User: How does this starting minibinder sit on its target, a 3CxxC-type domain-containing protein from Orbilia oligospora?

Starting design: MLEELLKFFKKQRYSFIKLIIKNPDLDESEVKNVFINAIVDLRQAFPNMSKGTYKLFRKYLKKMYKVFVEKGQDEEEKKEIIKELKEALESQ

Target: MAKSFFHGANGSRNSGSSDFRPSGRAKEPPKTWYLFEEYHDKIREKVQGVIFSSNIQDSDCEGERNLTGSFRCSNSSCEHVWFSGKIAAIIRKYNQRDSQLDYNVQVYNQRCKSCKSLGIMKLDEDAYVERVARLLKIWKGEDVPEVSHDFRQTDPHEDELWI

Expert: The structures and binding changes here are all computed, not measured. The binder lays helix 2 across the target's strands, with I36 against target E64, A88, I90 and Y108. Binder N33 and N37 hydrogen-bond to the target's N109 backbone and N66, respectively. Binder D27, E30 and D41 form salt bridges with target R111, K116 and K86, while R58 and K62 on helix 3 pair with target glutamates.

User: What happens with E30A, N37H and Q44Y, all in helix 2?

Expert: Predicted affinity falls sharply, and the mutant cannot be placed reliably. Alanine cannot keep the salt bridge to target K116, and histidine may disturb the hydrogen bond to target N66, whereas Q44 only grazes target F151. No single mutation can be blamed.

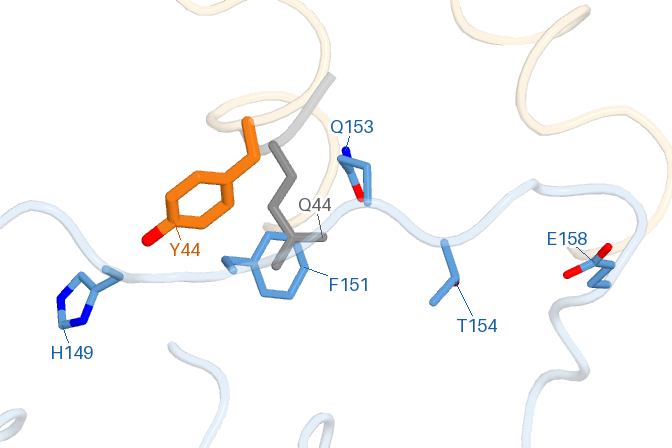
Q44Y near target H149, F151 and Q153, with the old side chain gray, the new one orange and target residues blue. Dashes in these pictures mark polar contacts in a single prediction; some don't hold up in repeat predictions, and the text doesn't count them.

User: And E30D alone?

Expert: This mutant is predicted to bind more tightly and becomes the parent sequence. Residue 30 still rests against target R111, but its salt bridge moves there from target K116. The pose shifts, bringing binder S29 against target Y108. The shorter acid may place its charge better beside the arginine.

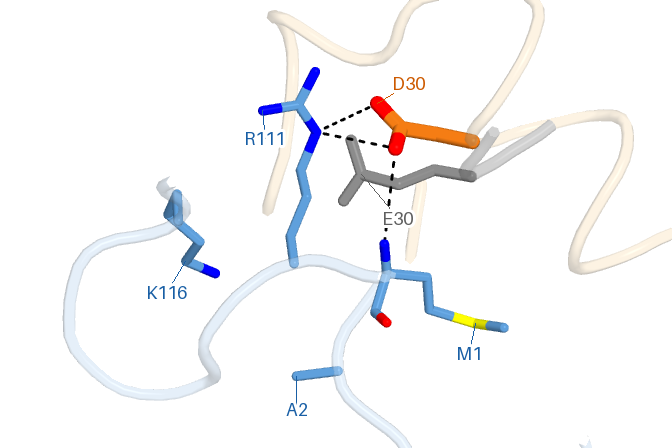
E30D with target R111 and K116.

User: What about I36V, midway along helix 2?

Expert: Predicted affinity is about the same, so I36 stays. Valine, one carbon smaller, keeps target E64, A88 and I90 but loses A89 and Y108, suggesting that the remaining packing suffices.

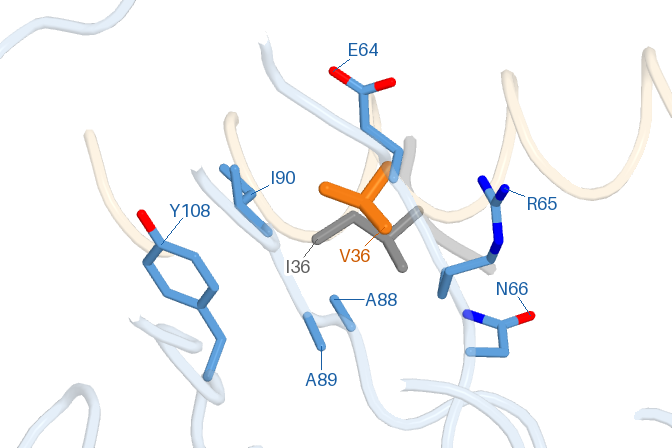
I36V among target E64, A88, A89, I90 and Y108.

User: How does D30V fare?

Expert: It is predicted to bind more weakly. Valine loses the salt bridge and only brushes target R111, while binder S29 leaves target Y108. Negative charge seems useful here, and D30 is retained.

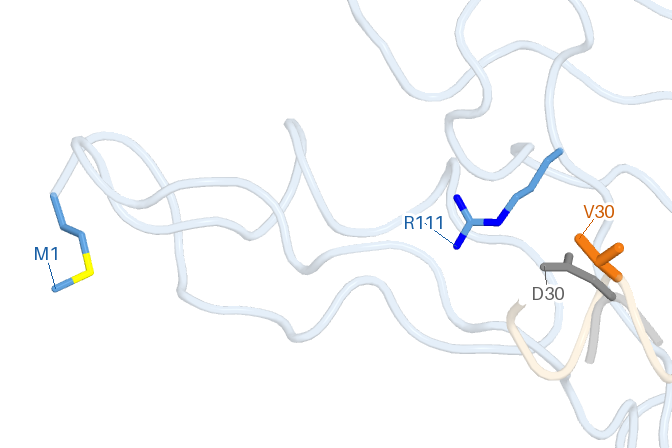
D30V with target M1 and R111.

User: What if K32R, I36L and N48D come together?

Expert: There is a large fall in predicted affinity. R32 still meets target Y108 and avoids the lysine's closeness to positive target R92. L36 loses target A89, binder S29 loses target Y108, and loop residue 48 has no lasting contact either way. These modest differences do not explain so large a drop.

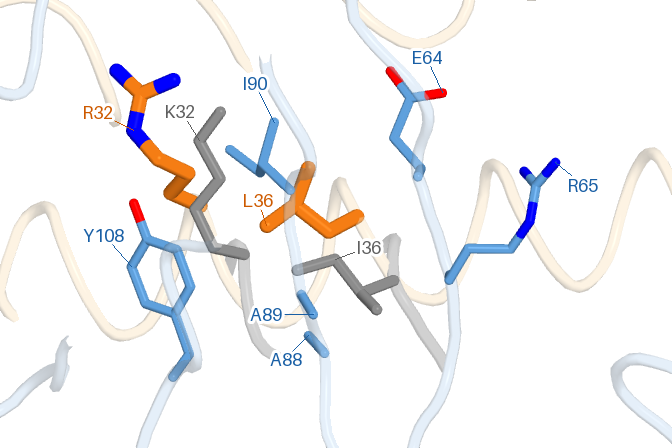
I36L and K32R near target E64, A88, I90 and Y108.

User: And Y54F, in helix 3?

Expert: Predicted binding hardly changes, and Y54 stays. Without the hydroxyl, the ring leaves target W162, and binder R43 loses its hydrogen bond to the target's E64 backbone. Neither contact appears essential.

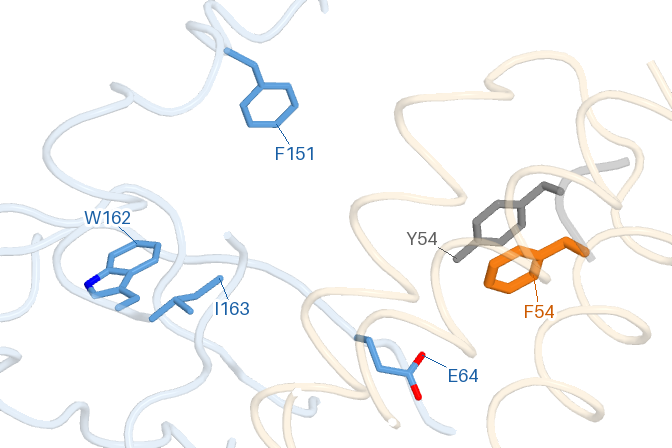
Y54F with target E64, F151 and W162.

User: What do D27I, N48L and K51R do?

Expert: Predicted affinity falls. In the loop before helix 2, I27 touches target R111 but cannot form the old salt bridge. Residue 51 leaves target E160, and 48 remains unengaged. New bonds elsewhere, including binder K62 to target E64, apparently do not compensate. The lost charge at 27 is a plausible cause, though not isolated.

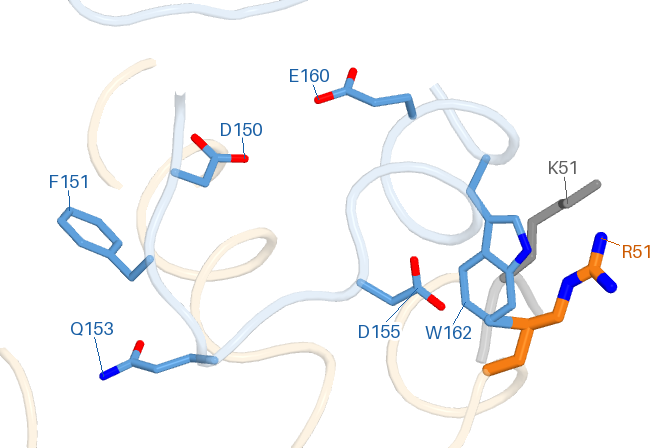
K51R near target D150, D155 and E160.

User: What about K32F?

Expert: The mutant is predicted to bind more weakly. Phenylalanine keeps target Y108, adds target F6 and removes the like charge near target R92. That all looks favorable, so the contacts leave the result unexplained.

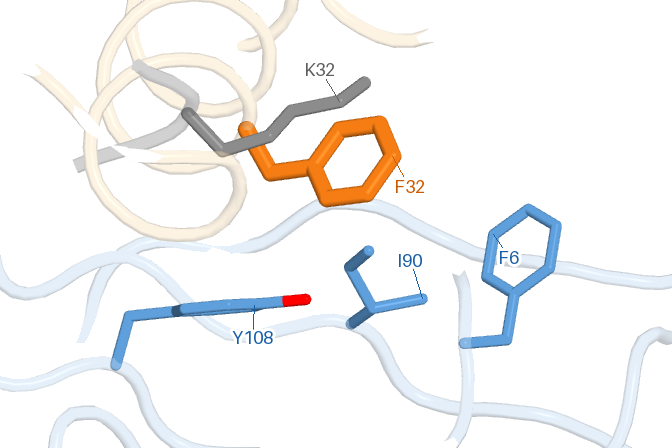
K32F with target F6, I90 and Y108.

User: How about N37E, P47H and K55H?

Expert: Predicted affinity falls steeply, with no dependable pose. In the parent sequence, N37 bonds to target N66, loop residue P47 skims target S148 and F151, and K55 pairs with target E160 while touching W162. Disrupting either polar interaction could hurt, but the effects cannot be separated.

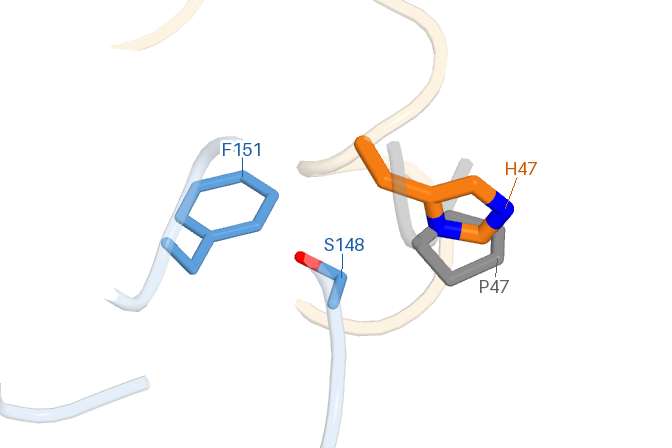
P47H near target S148 and F151, with the mutant laid onto the earlier design's pose.

User: And I36R, D41K and M49I?

Expert: This combination is predicted to bind far more weakly, and its placement is uncertain. I36R puts a long, charged side chain where isoleucine fits a largely nonpolar patch, and D41K turns the partner of target K86 into a like charge. Either could be costly, while loop residue M49 has only a glancing contact with target F151 to lose.

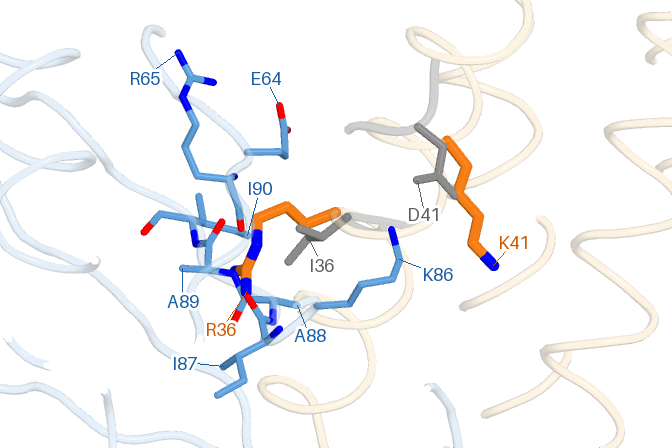
I36R and D41K near target K86, A88 and I90, with the mutant laid onto the earlier design's pose.

User: What does N37L do by itself?

Expert: Predicted affinity falls. Leucine lies against target K86 and A88 but cannot hydrogen-bond to target N66, and binder S29 slips off target Y108. The amide's bond seems worth more than added nonpolar contact.

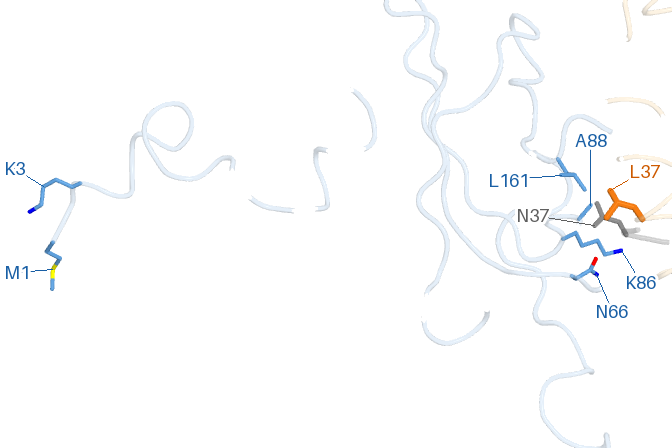
N37L with target N66, K86 and A88.

User: And V40L, one turn further along?

Expert: It is predicted to bind more weakly. Leucine keeps target R65 and N66 and adds E64, while binder N37 trades packing against target K86 for a bond to its backbone. The extra bulk may nudge the helix into a poorer fit.

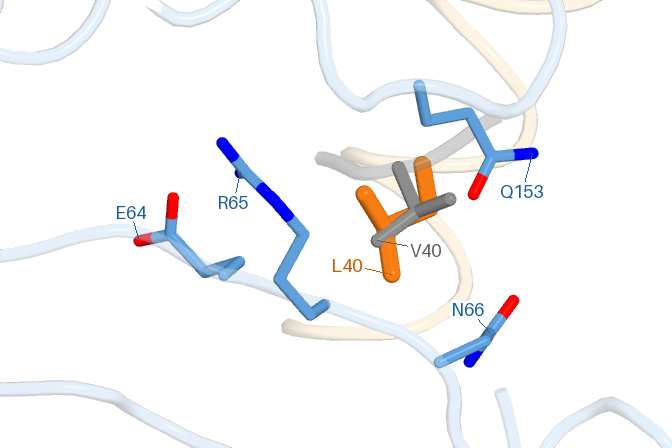
V40L against target E64, R65 and N66.

User: What about Y54L?

Expert: Predicted affinity holds about level, so the parent sequence stands. As with phenylalanine, contact with target W162 and binder R43's backbone hydrogen bond to target E64 disappear, though binder R58 now leans on E64. An aromatic ring seems unnecessary here.

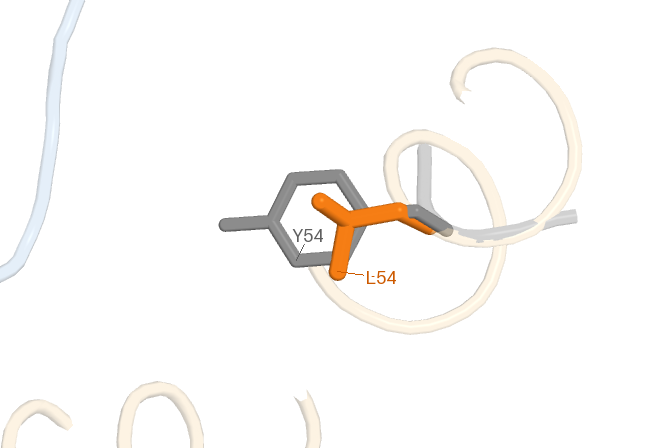
Y54L, with the old binder laid onto the new pose.

User: And K51M, early in helix 3?

Expert: Predicted binding is essentially unchanged, and K51 stays. Methionine gives up the contact with target E160 and finds no stable replacement, suggesting that this contact contributes little.

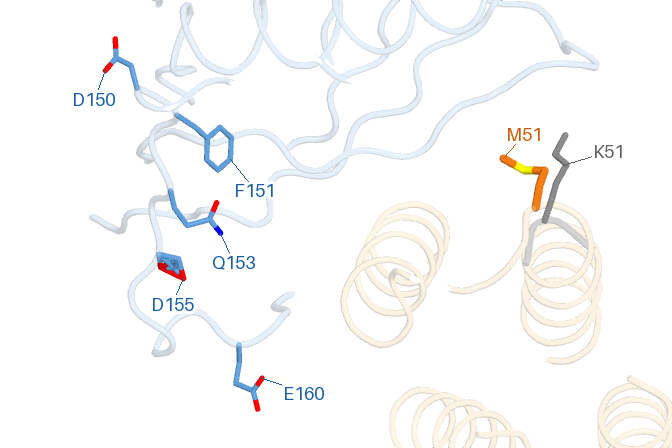
K51M near target D150, D155 and E160.

User: What happens with S29E, near the start of helix 2?

Expert: Predicted affinity falls a long way. Glutamate keeps serine's contacts with target T32 and Y108, adds target W33 and hydrogen-bonds to Y108. Those gains do not account for the loss, though confining a larger, charged group may carry a cost.

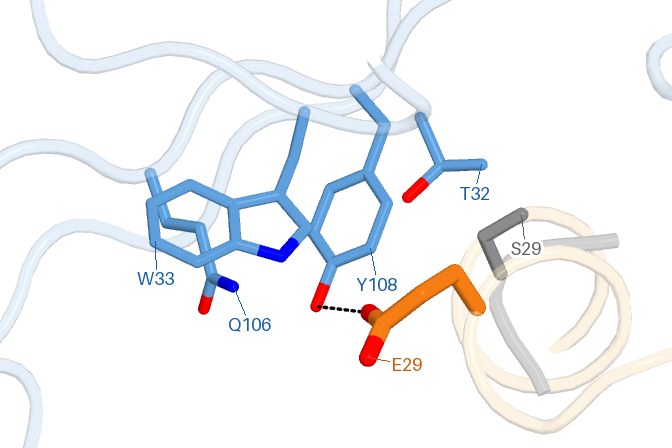
S29E among target T32, W33 and Y108.

User: How do R13Y, I39M and Y65L fare?

Expert: Predicted affinity rises, and this mutant becomes the parent sequence. Residue 13 in helix 1 stays off the target, and M39 meets target E64 as isoleucine does. In helix 3, L65 reaches target F6, where tyrosine has no lasting contact. The shifted pose takes binder S29 off target Y108, but binder E28 now bonds to that ring's hydroxyl and binder D27 meets target T32. The nonpolar contact with F6 may help, but the credit belongs to the set.

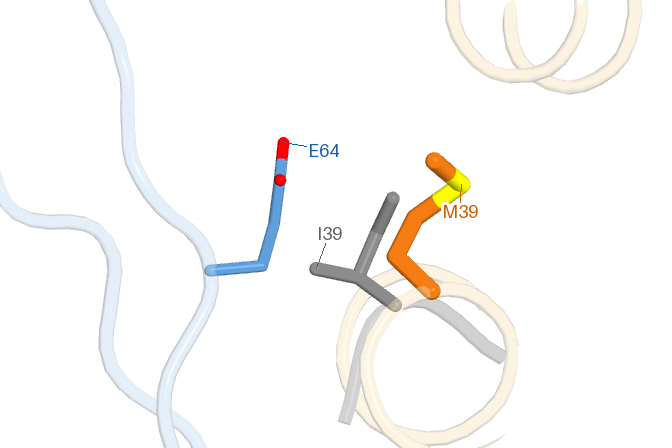
I39M beside target E64, with the old binder laid onto the new pose.

User: What about I21K, K32Q and R58K?

Expert: There is little change in predicted affinity, so none is kept. Q32 preserves contacts with target F6, Y108 and the F5 backbone, shedding both the Y108 hydrogen bond and the like charge near target R92, which may offset each other. K58 maintains arginine's bonds to target E64 and the E62 backbone. Residue 21 stays clear of the target.

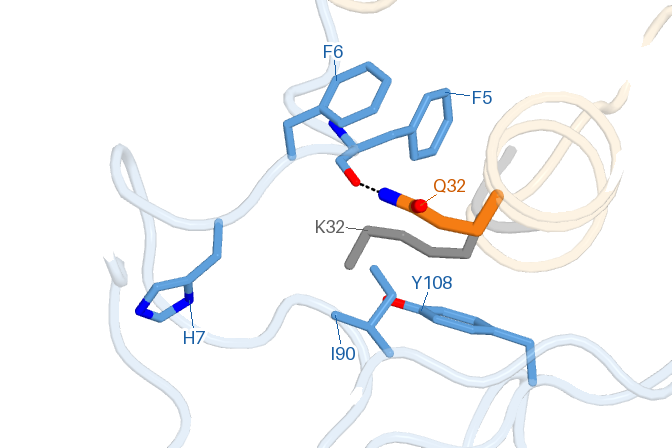
K32Q with target F5, F6 and Y108.

User: And K22E, in helix 1?

Expert: This mutant is predicted to bind more weakly. Lysine has no regular partner, and glutamate only just reaches target K116. The pose shifts and binder K32 loses its hydrogen bond to target Y108, so the effect may be indirect.

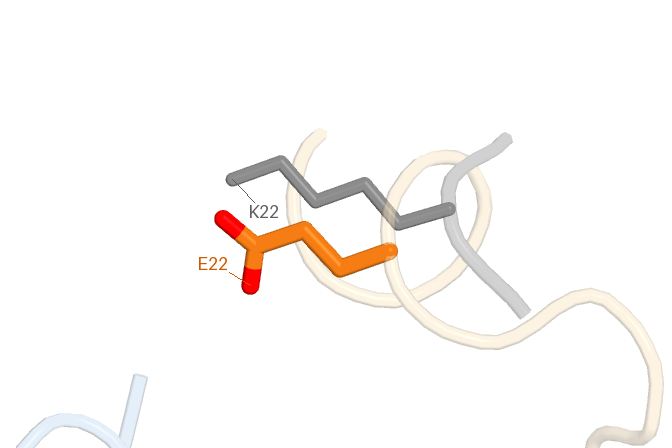
K22E on the binder.

User: Which design is best overall?

Expert: The one carrying R13Y, E30D, I39M and Y65L, which has a confidently modelled interface and is predicted to bind far more tightly than the start.

Its sequence: MLEELLKFFKKQYYSFIKLIIKNPDLDESDVKNVFINAMVDLRQAFPNMSKGTYKLFRKYLKKMLKVFVEKGQDEEEKKEIIKELKEALESQ

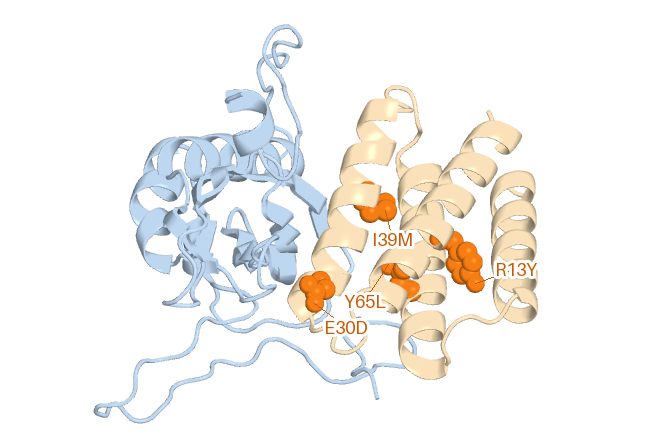
The final complex, with the target pale blue, the binder pale orange and side chains that differ from the start as orange spheres.

User: So what does this target want from a binder?

Expert: The predictions favor helix 2 lying across the target's strands with compact nonpolar side chains: isoleucine or valine at 36 over target A88 and I90, and valine rather than leucine at 40. Around these, they favor aspartate at 30 for target R111, asparagine at 37 for target N66, and a small serine at 29. The best model also pairs binder D27 and D41 with target R111 and K86, sets positive residues at 58 and 62 against target E64 and E62, and rests L65 on target F6, though these are not tested singly.

Binder positions 51 and 54 appear more tolerant. The predictions argue against swapping the polar groups at 30, 32 or 37 for nonpolar ones, and against glutamate at 22 or 29, even where the new side chain touches more of the target.